Student: The target is a DUF424 domain-containing protein: MSEVYLRTSKHGRDTLVAVCDAELLGQTLKGGRVPFKVSEEFYKGIPGNIEEAIEAMHHATICNLVGKRIVEAAIDKKLVHSKAVIYFGDTPHAQIVKL

The starting antibody Fv, numbered sequentially along each chain, is: VH: QITLKESGPTLVKPTQTLTLTCTFSGFSLDGGQVLVSWIRQPPGKALEWLASIYWDDGTANNPSLKSRLTVTKDTSKNQVVLTMTNMDPVDTATYYCARLLYGGGGPYAFDIWGQGTLVTVSS VL: DIQMTQSPSSLSTSVGDRVTITCRASQDIFDALAWYQQKPGKAPKLLIYAADNLESGVASRFSGSGSGTDFTFTISSLQPEDVATYFCQQSLVPPFTFGQGTKLEIK

Co-folded model of the target and the binder:
């Protein structure tokens, strides 16, 4: 079973890496200021594991992460500062912009 | 009630540095999920995003103006400050501060705007 | 940078008419598109976010649709208070960019 879905895309000068914990895909998360849709259009890339996602993040200019598994791993690897994490209920989300 | 208000000089001379302060209330930057941003609008022209400041002190600046822009915040005063160097008559515009929604996989949208302040650059 | 192109640049029509404004992105922006109303001398007001979500407190006659590169903003029945300039804005990546605006007038 895959741990995450991982999408890499180019948008102008940016390389965007979107990662969601696999079980979250297609869900709408509540408990934040607005509902957060873990949309297939944005997050459904290839199935993968945490190590592949972390490697992709090193080459990205923007990382968009949702889910306990990927966000905790990114914090452990010091790619995400815990202060940057916001929550939808118990589900963490972070976006990193490397400018 | 959520408000933002721009303050600063309304007239500057070419080459001077503009400093504008955004004072906001009814929300906190330290909690995440929102940013404070600066947008300008020259008379009769399109809106142009200038810069945003994140809850973790990160900033994003419009690359066409990046070397001229500095954005800082003082969360104890609920203030964000824009500094823009080497002003030119083409920089004459209404300058807005606005709250930018950040919902992750959701869109960035400027949901609450200040009233704006017209800054005229002329000799 | 992602370019946003609106059509038409101006529009004059009658109270009660259906108004349609389009916005095209130079690259795929998924549904990361917002619509704003701006009346003369006032700050913009957010109407629609994420292409088709109506902001709280905004009249139900306003709607949006589209994804990818082509987006549509609709006023189902024009009211006198809707005289304004309308802007789209891409919200996917910085620099956040705006359309040039559509000036809406009543005949």
């Amino acid at each position: 079973m895959s741990e995450v879905y991982l999408r890499t895309s180019k948008h102008g000068r940016d390389t965007l890496v979107a990662v969601c914990d696999a079980e979250l895909l297609g869900q709408t998360l509540k408990g934040g200021r607005v509902p957060f849709k873990v949309s297939e259009e944005f997050y459904k890339g290839i199935p993968g594991n945490i190590e592949e996602a972390i490697e992709a993040m090193h080459h990205a200019t923007i990382c968009n992460l949702v889910g306990k598994r990927i966000v905790e791993a990114a914090i452990d690897k010091k790619l995400v500062h815990s202060k940057a994490v916001i929550y939808f209920g118990d589900t963490p989300h972070a976006q990193i912009v490397k400018l | 009630q959520i408000t933002l208000k721009e303050s600063g000089p309304t007239l500057v001379k070419p080459t001077q540095t503009l400093t504008l302060t955004c004072t906001f209330s009814g929300f906190s930057l330290d909690g995440g999920q929102v940013l404070v941003s600066w947008i300008r609008q020259p008379p009769g022209k399109a809106l142009e995003w200038l810069a945003s400041i994140y809850w973790d002190d990160g900033t994003a600046n419009n690359p066409s103006l990046k070397s001229r822009l500095t954005v800082t915040k003082d969360t104890s005063k609920n203030q964000v400050v824009l500094t823009m160097t080497n002003m030119d008559p083409v920089d004459t515009a209404t300058y807005y501060c606005a709250r930018l929604l950040y919902g992750g996989g959701g869109p960035y949208a400027f949901d609450i705007w200040g009233q704006g302040t017209l800054v005229t650059v002329s000799s | 940078d992602i370019q946003m192109t609106q059509s038409p640049s101006s529009l004059s029509t009658s109270v009660g008419d259906r108004v349609t404004i389009t916005c095209r992105a130079s690259q795929d922006i998924f549904d990361a598109l917002a619509w704003y109303q701006q009346k003369p001398g006032k700050a913009p007001k957010l109407l629609i976010y994420a292409a088709d979500n109506l902001e709280s407190g905004v009249a139900s006659r306003f709607s949006g649709s589209g994804s990818g590169t082509d987006f549509t903003f609709t006023i189902s029945s024009l009211q006198p208070e809707d005289v304004a300039t309308y802007f789209c804005q891409q919200s996917l990546v910085p620099p956040f960019t705006f359309g040039q605006g559509t000036k809406l007038e009543i005949k």

Tutor: Every structure and effect here is a prediction, with no binding measurements behind it.

Student: Suppose heavy-chain Ala60Ile goes in with light-chain Asp28Gln/Phe30Asn. What happens to binding?

Tutor: Predicted binding decreases sharply, so the starting design remains the current lead. In that design, light-chain Phe30 in CDR-L1 rests against target His11, Glu41 and Phe42, while the other two edited residues only graze the target. The mutant cannot be placed reliably, so its contacts are unknown. Trading a broad aromatic ring for a small amide is a plausible cause, but the three edits cannot be separated.

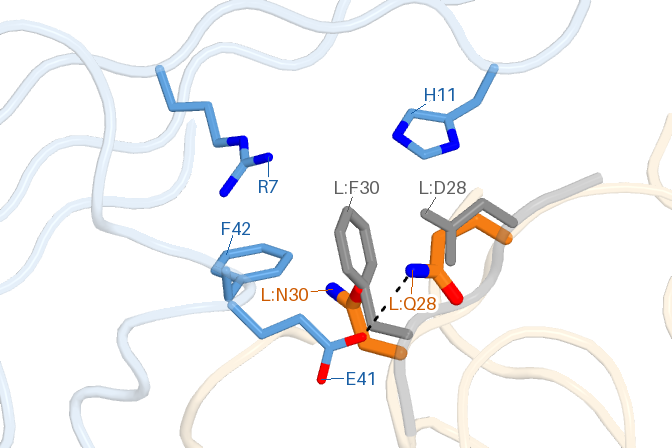
Light-chain Asp28Gln/Phe30Asn near target Arg7, His11, Glu41 and Phe42, with old side chains gray, new ones orange and target residues blue. Only one of the repeated predictions is pictured each time, with dashes for its possible hydrogen bonds; only those that persist from model to model count as bonds in the text.

Student: How would you categorise heavy-chain Gln33Asp: affinity-enhancing, affinity-reducing or affinity-neutral?

Tutor: About affinity-neutral in the prediction, and the current lead stands. Both side chains at this CDR-H1 position lie against target Ile86. The aspartate adds a salt bridge to target Arg33, but heavy-chain Asp111 loses its own bridge to that arginine, so the gain and loss may cancel.

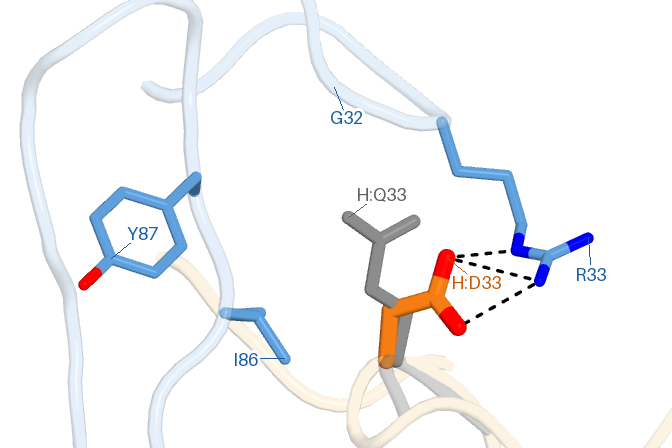
Heavy-chain Gln33Asp with target Gly32, Arg33, Ile86 and Tyr87.

Student: Does heavy-chain Gln33Asp/Gly58Lys with light-chain Pro94Tyr weaken or strengthen binding?

Tutor: It strengthens predicted binding, and this mutant becomes the current lead. In CDR-L3, light-chain Pro94 only brushes target Asp14, whereas the larger tyrosine reaches the hydrophobic target Val97. Heavy-chain Asp33 again takes over the bridge to target Arg33, and heavy-chain Lys58 skims target Leu99 where glycine has no stable contact.

Nearby, heavy-chain Tyr54 settles against target Leu99, heavy-chain Trp55 shifts toward target His81, and heavy-chain Gly32 replaces Trp55 in bonding to the backbone of target Lys83. Since Gln33Asp alone is neutral, one or both of its companions probably matter.

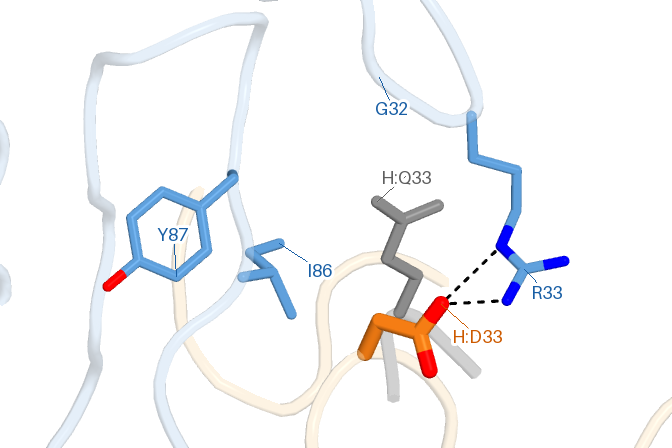
Heavy-chain Gln33Asp, one of the three edits, beside target Arg33 and Ile86.

Student: What is your verdict on heavy-chain Tyr54Val: a help, a hindrance or neither?

Tutor: A major hindrance to modelled binding, so tyrosine stays. Its ring in CDR-H2 spans target Val97 and Leu99, while valine reaches only Leu99. Heavy-chain Ala60 also picks up that leucine, apparently without compensating. This hydrophobic patch seems to need a side chain with more reach than valine.

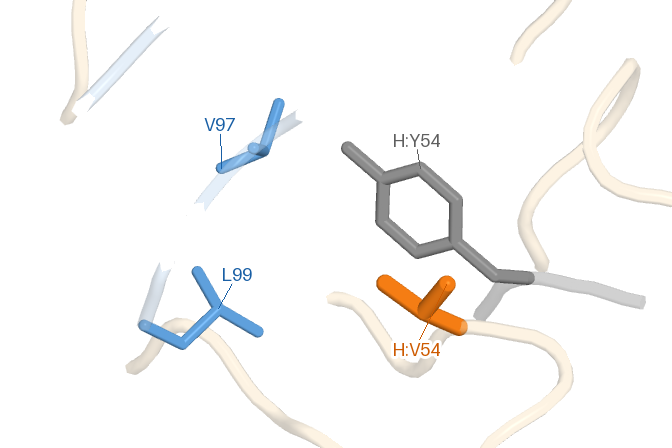
Heavy-chain Tyr54Val with target Val97 and Leu99.

Student: Would heavy-chain Trp55Tyr count as an affinity-maturing edit?

Tutor: No, predicted affinity stays roughly flat, and the current lead keeps tryptophan. This CDR-H2 residue lies against target His81 and Lys83, and tyrosine retains only the lysine contact. Elsewhere, the light chain trades one hydrogen bond to the target for another. A smaller aromatic ring appears sufficient here.

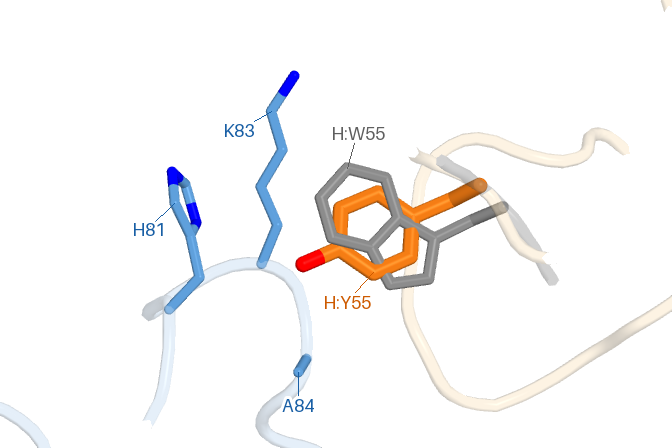
Heavy-chain Trp55Tyr with target His81, Lys83 and Ala84.

Student: What happens to binding if heavy-chain Leu101Trp is introduced?

Tutor: Computed binding increases, and the edit joins the current lead. Leucine at this CDR-H3 position hardly reaches target Arg33, but tryptophan covers both Arg33 and Val34. A broad indole suits an arginine's flat charged group and a valine's hydrocarbon, which may explain the gain.

Next door, heavy-chain Tyr102 gains hydrogen bonds to target Asn64 and His93 and contact with target Ile86. In exchange, heavy-chain Asp33 loses its salt bridge and its packing against Ile86, and heavy-chain Tyr108 no longer rests on target Gln95.

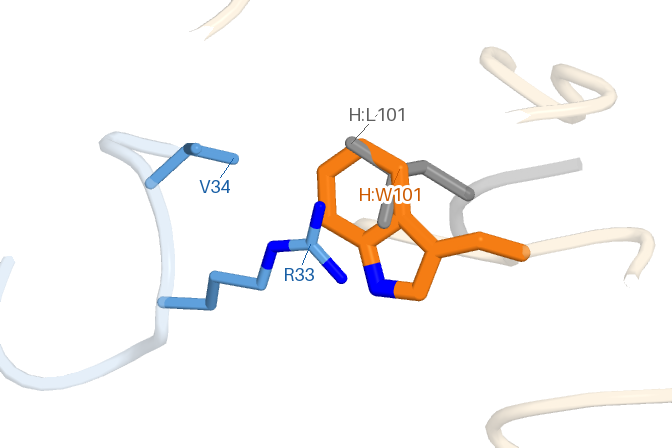
Heavy-chain Leu101Trp with target Arg33 and Val34.

Student: Is heavy-chain Gly103Leu affinity-enhancing, affinity-reducing or affinity-neutral?

Tutor: Affinity-enhancing, as predicted, and it is carried forward. The contacts do not explain why. Glycine grazes target Val34, Ile86 and Phe88, leucine merely grazes Val34 and Phe88, and heavy-chain Gly105 loses a backbone hydrogen bond to target Asn64. Leucine might restrain this glycine-rich stretch of CDR-H3, but that is conjecture.

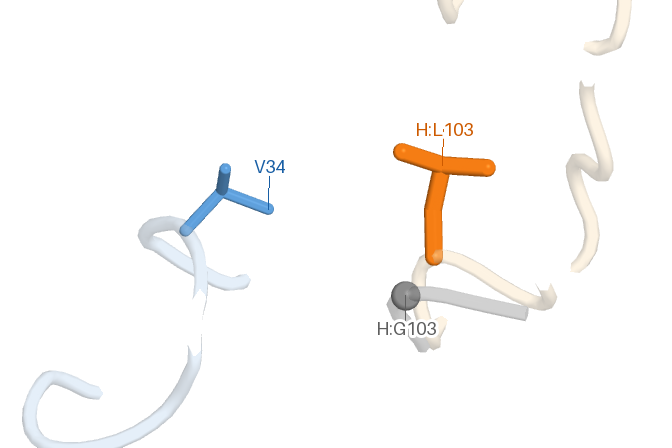
Heavy-chain Gly103Leu beside target Val34.

Student: Does heavy-chain Gly105Asp weaken or strengthen binding?

Tutor: It greatly weakens predicted binding and is dropped. The backbone of this CDR-H3 glycine hydrogen-bonds to target His93, whereas aspartate presses against target Phe36 and Phe42. Aromatic faces are probably a poor substitute for the water around a carboxylate. The loop's bonds also rearrange: heavy-chain Gly104 engages target Asn64 and His93, while heavy-chain Tyr102 loses its bond to Asn64.

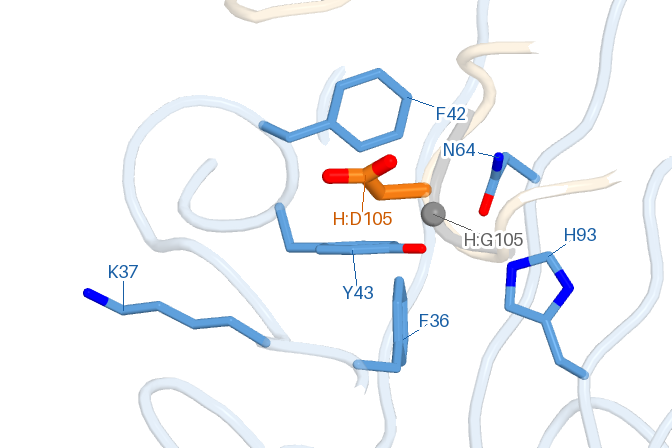
Heavy-chain Gly105Asp with target Phe36, Phe42, Asn64 and His93.

Student: Is heavy-chain Gly32Ile/Tyr102Val/Gly105Thr a help, a hindrance or neither?

Tutor: A large predicted hindrance, so none of it is kept. Heavy-chain Ile32 in CDR-H1 swaps glycine's backbone bond for packing along target Lys83 through Ile86. Heavy-chain Val102 only skims Ile86, losing tyrosine's hydrogen bonds to target Asn64 and His93. Heavy-chain Thr105 meets target Phe36 and Tyr43, and its backbone bonds to Asn64 instead of His93. Losing the tyrosine looks costly, though this mutant cannot assign the blame.

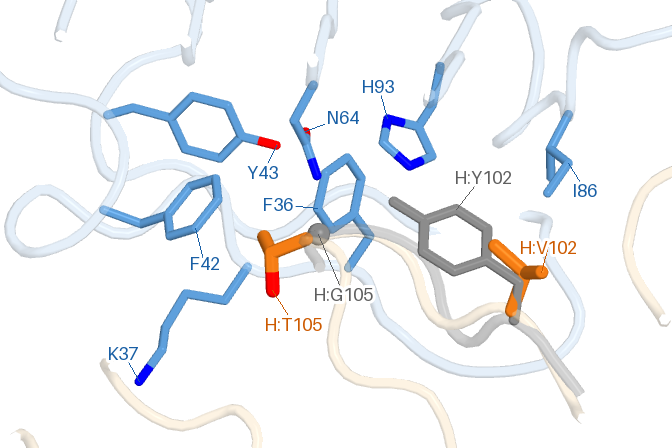
Heavy-chain Tyr102Val/Gly105Thr with target Phe36, Tyr43, Asn64, Ile86 and His93.

Student: Would heavy-chain Arg99Gln be considered affinity-maturing?

Tutor: No, it severely erodes computed affinity, and arginine stays. Heavy-chain Arg99 in CDR-H3 sits close to target Arg33, and glutamine removes that like-charge pairing while keeping only a faint contact. However, heavy-chain Tyr102 loses its bonds to target Asn64 and His93 and its packing against target Gln95, although some contacts form elsewhere. The arginine may support the loop's shape, outweighing any repulsion.

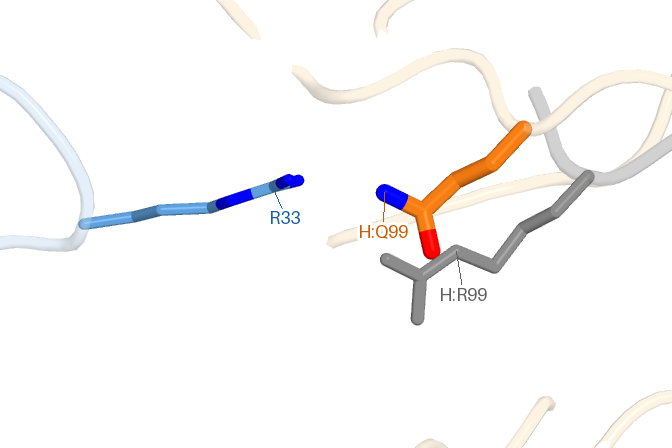
Heavy-chain Arg99Gln beside target Arg33.

Student: Suppose the edit is heavy-chain Asp33Leu. What happens to binding?

Tutor: Modelled binding decreases steeply, so aspartate is retained. In the current lead it only brushes target Ile86, and leucine makes fuller contact there, so the contacts do not account for the drop. Glutamine and aspartate perform alike in the starting design, which suggests that polarity matters more here than a particular salt bridge.

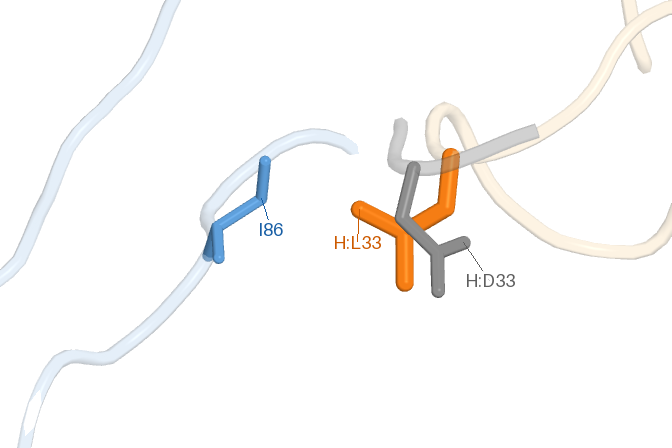
Heavy-chain Asp33Leu beside target Ile86.

Student: How does heavy-chain Tyr102Gly rate: affinity-enhancing, affinity-reducing or affinity-neutral?

Tutor: Strongly affinity-reducing in the prediction, leaving the current lead unchanged. Tyrosine hydrogen-bonds to target Asn64 and His93 and nestles against target Ile86, His93 and Gln95. Glycine scarcely reaches Gln95. Heavy-chain Leu103 gains packing and a backbone bond with that glutamine, but apparently cannot replace a side chain offering both a ring and a hydroxyl.

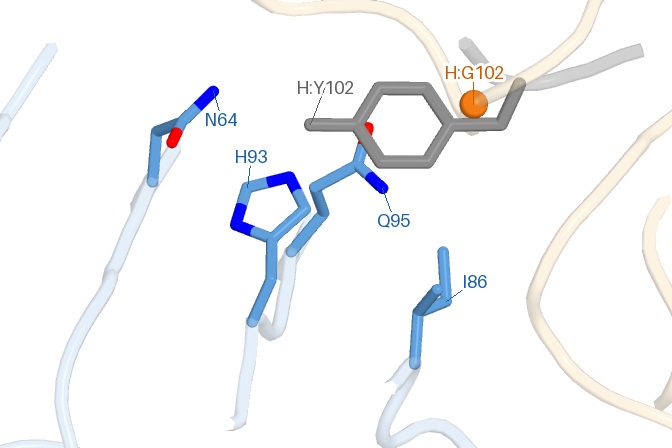
Heavy-chain Tyr102Gly with target Asn64, Ile86, His93 and Gln95.

Student: Does heavy-chain Gly32Ser/Ala60Phe/Gly104Ala strengthen binding or weaken it?

Tutor: It is expected to weaken binding greatly and is set aside. Each new heavy-chain residue gains packing: Ser32 on target Ala84, Phe60 on target Val97 and Leu99, and Ala104 on target Phe36 and Phe88, where the old residues at 60 and 104 make only glancing contacts. Yet the backbone bond to target Lys83 disappears, heavy-chain Tyr54 leaves Leu99, and heavy-chain Tyr102 loses its bond to target Asn64. Added bulk may displace better interactions, but no single edit can be blamed.

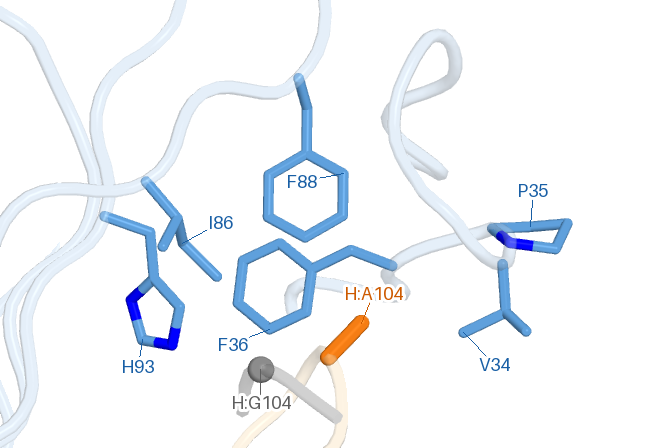
Heavy-chain Gly104Ala with target Phe36, Ile86, Phe88 and His93.

Student: What is your verdict on light-chain Phe30His/Tyr49Arg/Leu92Glu: help, hindrance or neither?

Tutor: A severe hindrance to predicted binding, so the current lead stands. Light-chain Phe30 contacts target Arg7, His11, Glu41 and Phe42, light-chain Tyr49 in the framework covers target Val34, and light-chain Leu92 leans on His11. The mutant has no dependable bound arrangement. Making all three packing residues more polar or charged plausibly undermines the interface, though their shares are unknown.

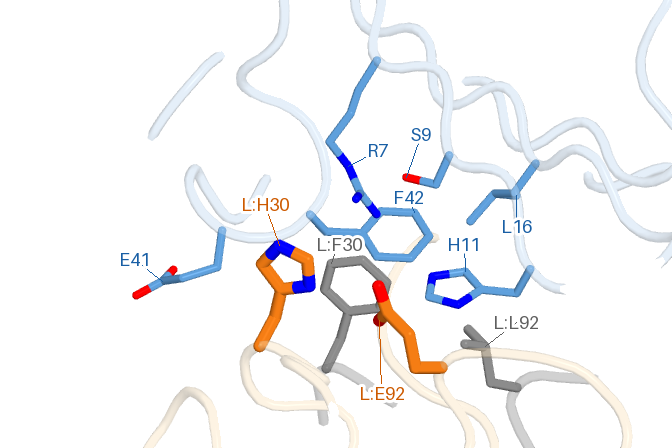
Light-chain Phe30His/Leu92Glu with target Arg7, His11, Glu41 and Phe42.

Student: Would heavy-chain Thr59Lys/Trp101Leu/Gly105Pro mature affinity?

Tutor: No, predicted affinity erodes badly, and the edits are discarded. Either residue at heavy-chain position 59 just grazes target Leu99. Heavy-chain Leu101 gives up tryptophan's cover of target Arg33 and Val34, and that arginine loses bridges to heavy-chain Asp111 and light-chain Glu55 while gaining one to heavy-chain Asp33. Heavy-chain Pro105 meets target Phe36, Phe42 and Tyr43 but lacks glycine's bond to target His93. The earlier single edits make both 101 and 105 suspects.

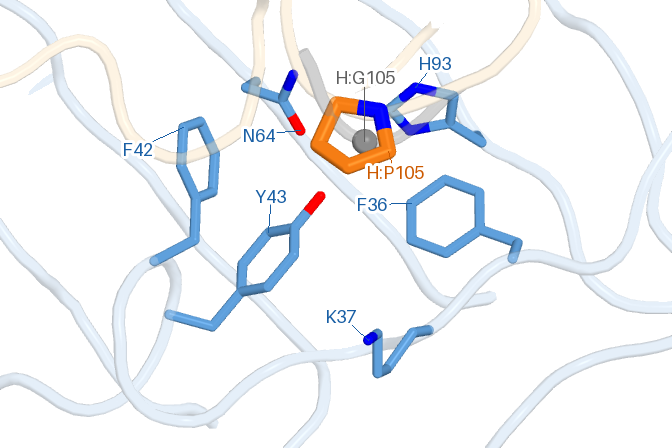
Heavy-chain Gly105Pro with target Phe36, Phe42, Tyr43 and His93.

Student: What happens to binding with heavy-chain Lys58Tyr?

Tutor: Computed binding decreases dramatically, so lysine stays. This CDR-H2 residue only skims target Leu99, and the mutant gives no trustworthy complex, leaving the result unexplained by contacts. A position with little target contact is not necessarily free to change.

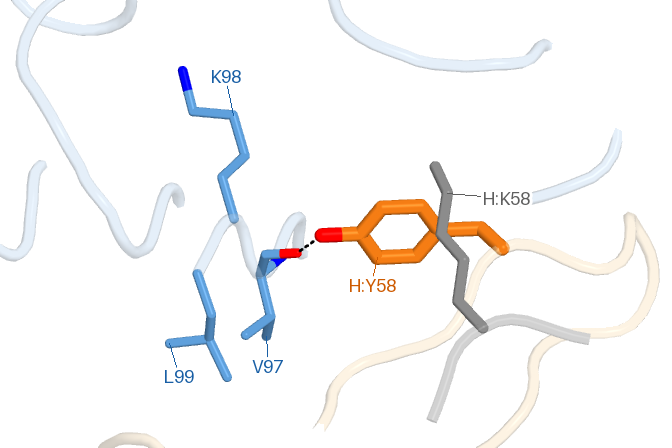
Heavy-chain Lys58Tyr with target Val97, Lys98 and Leu99.

Student: Would you call heavy-chain Gly32Phe affinity-enhancing, affinity-reducing or affinity-neutral?

Tutor: Roughly affinity-neutral as modelled, and glycine is kept. Phenylalanine exchanges the backbone bond to target Lys83 for packing against target Ala84, with mixed gains and losses elsewhere. That bond therefore seems replaceable, and bulk alone at heavy-chain position 32 is unlikely to explain the two poor triple mutants involving it.

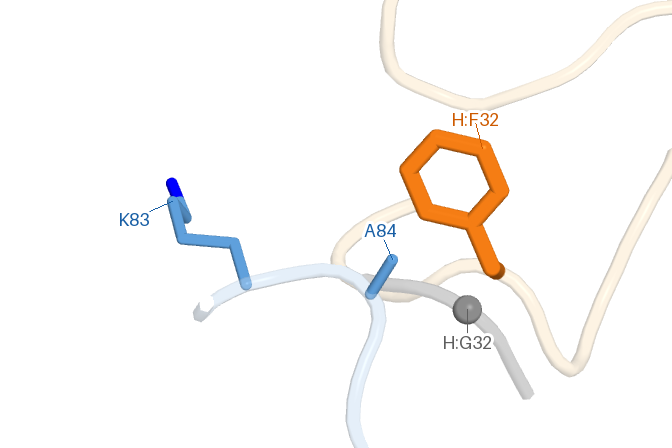
Heavy-chain Gly32Phe with target Lys83 and Ala84.

Student: Which design comes out best overall?

Tutor: The one carrying heavy-chain Gln33Asp/Gly58Lys/Leu101Trp/Gly103Leu and light-chain Pro94Tyr. It is predicted to bind far better than the start, with a confidently modelled interface: VH: QITLKESGPTLVKPTQTLTLTCTFSGFSLDGGDVLVSWIRQPPGKALEWLASIYWDDKTANNPSLKSRLTVTKDTSKNQVVLTMTNMDPVDTATYYCARLWYLGGGPYAFDIWGQGTLVTVSS VL: DIQMTQSPSSLSTSVGDRVTITCRASQDIFDALAWYQQKPGKAPKLLIYAADNLESGVASRFSGSGSGTDFTFTISSLQPEDVATYFCQQSLVYPFTFGQGTKLEIK

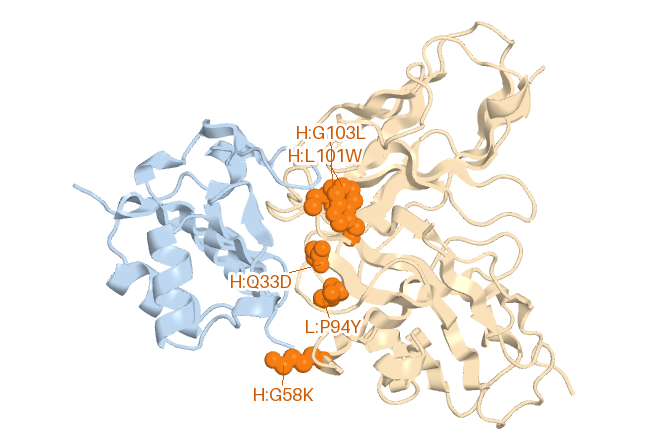
The whole final complex, with the target pale blue, the binder pale orange and side chains that differ from the start as orange spheres.

Student: What does this target want from a binder?

Tutor: The predictions favor aromatic side chains at three heavy-chain positions, each supported by a single edit: Tyr102 bonding to target Asn64 and His93, Trp101 over target Arg33 and Val34, and Tyr54 by target Leu99. With less direct evidence, they favor light-chain Phe30 and Leu92 around target His11, light-chain Tyr49 on Val34, and light-chain Tyr94 on target Val97 and Leu99. Acidic heavy-chain Asp111 and light-chain Glu55 pair with target Arg33, although no mutant tests them.

Elsewhere in the heavy chain, the predictions favor a polar residue at 33, lysine at 58, arginine at 99, leucine at 103 and glycine at 105, while tolerating tyrosine at 55 and phenylalanine at 32. They disfavor shrinking the main aromatic anchors, placing a carboxylate against target Phe36 and Phe42, and adding packing at the expense of heavy-chain Tyr102's hydrogen bonds.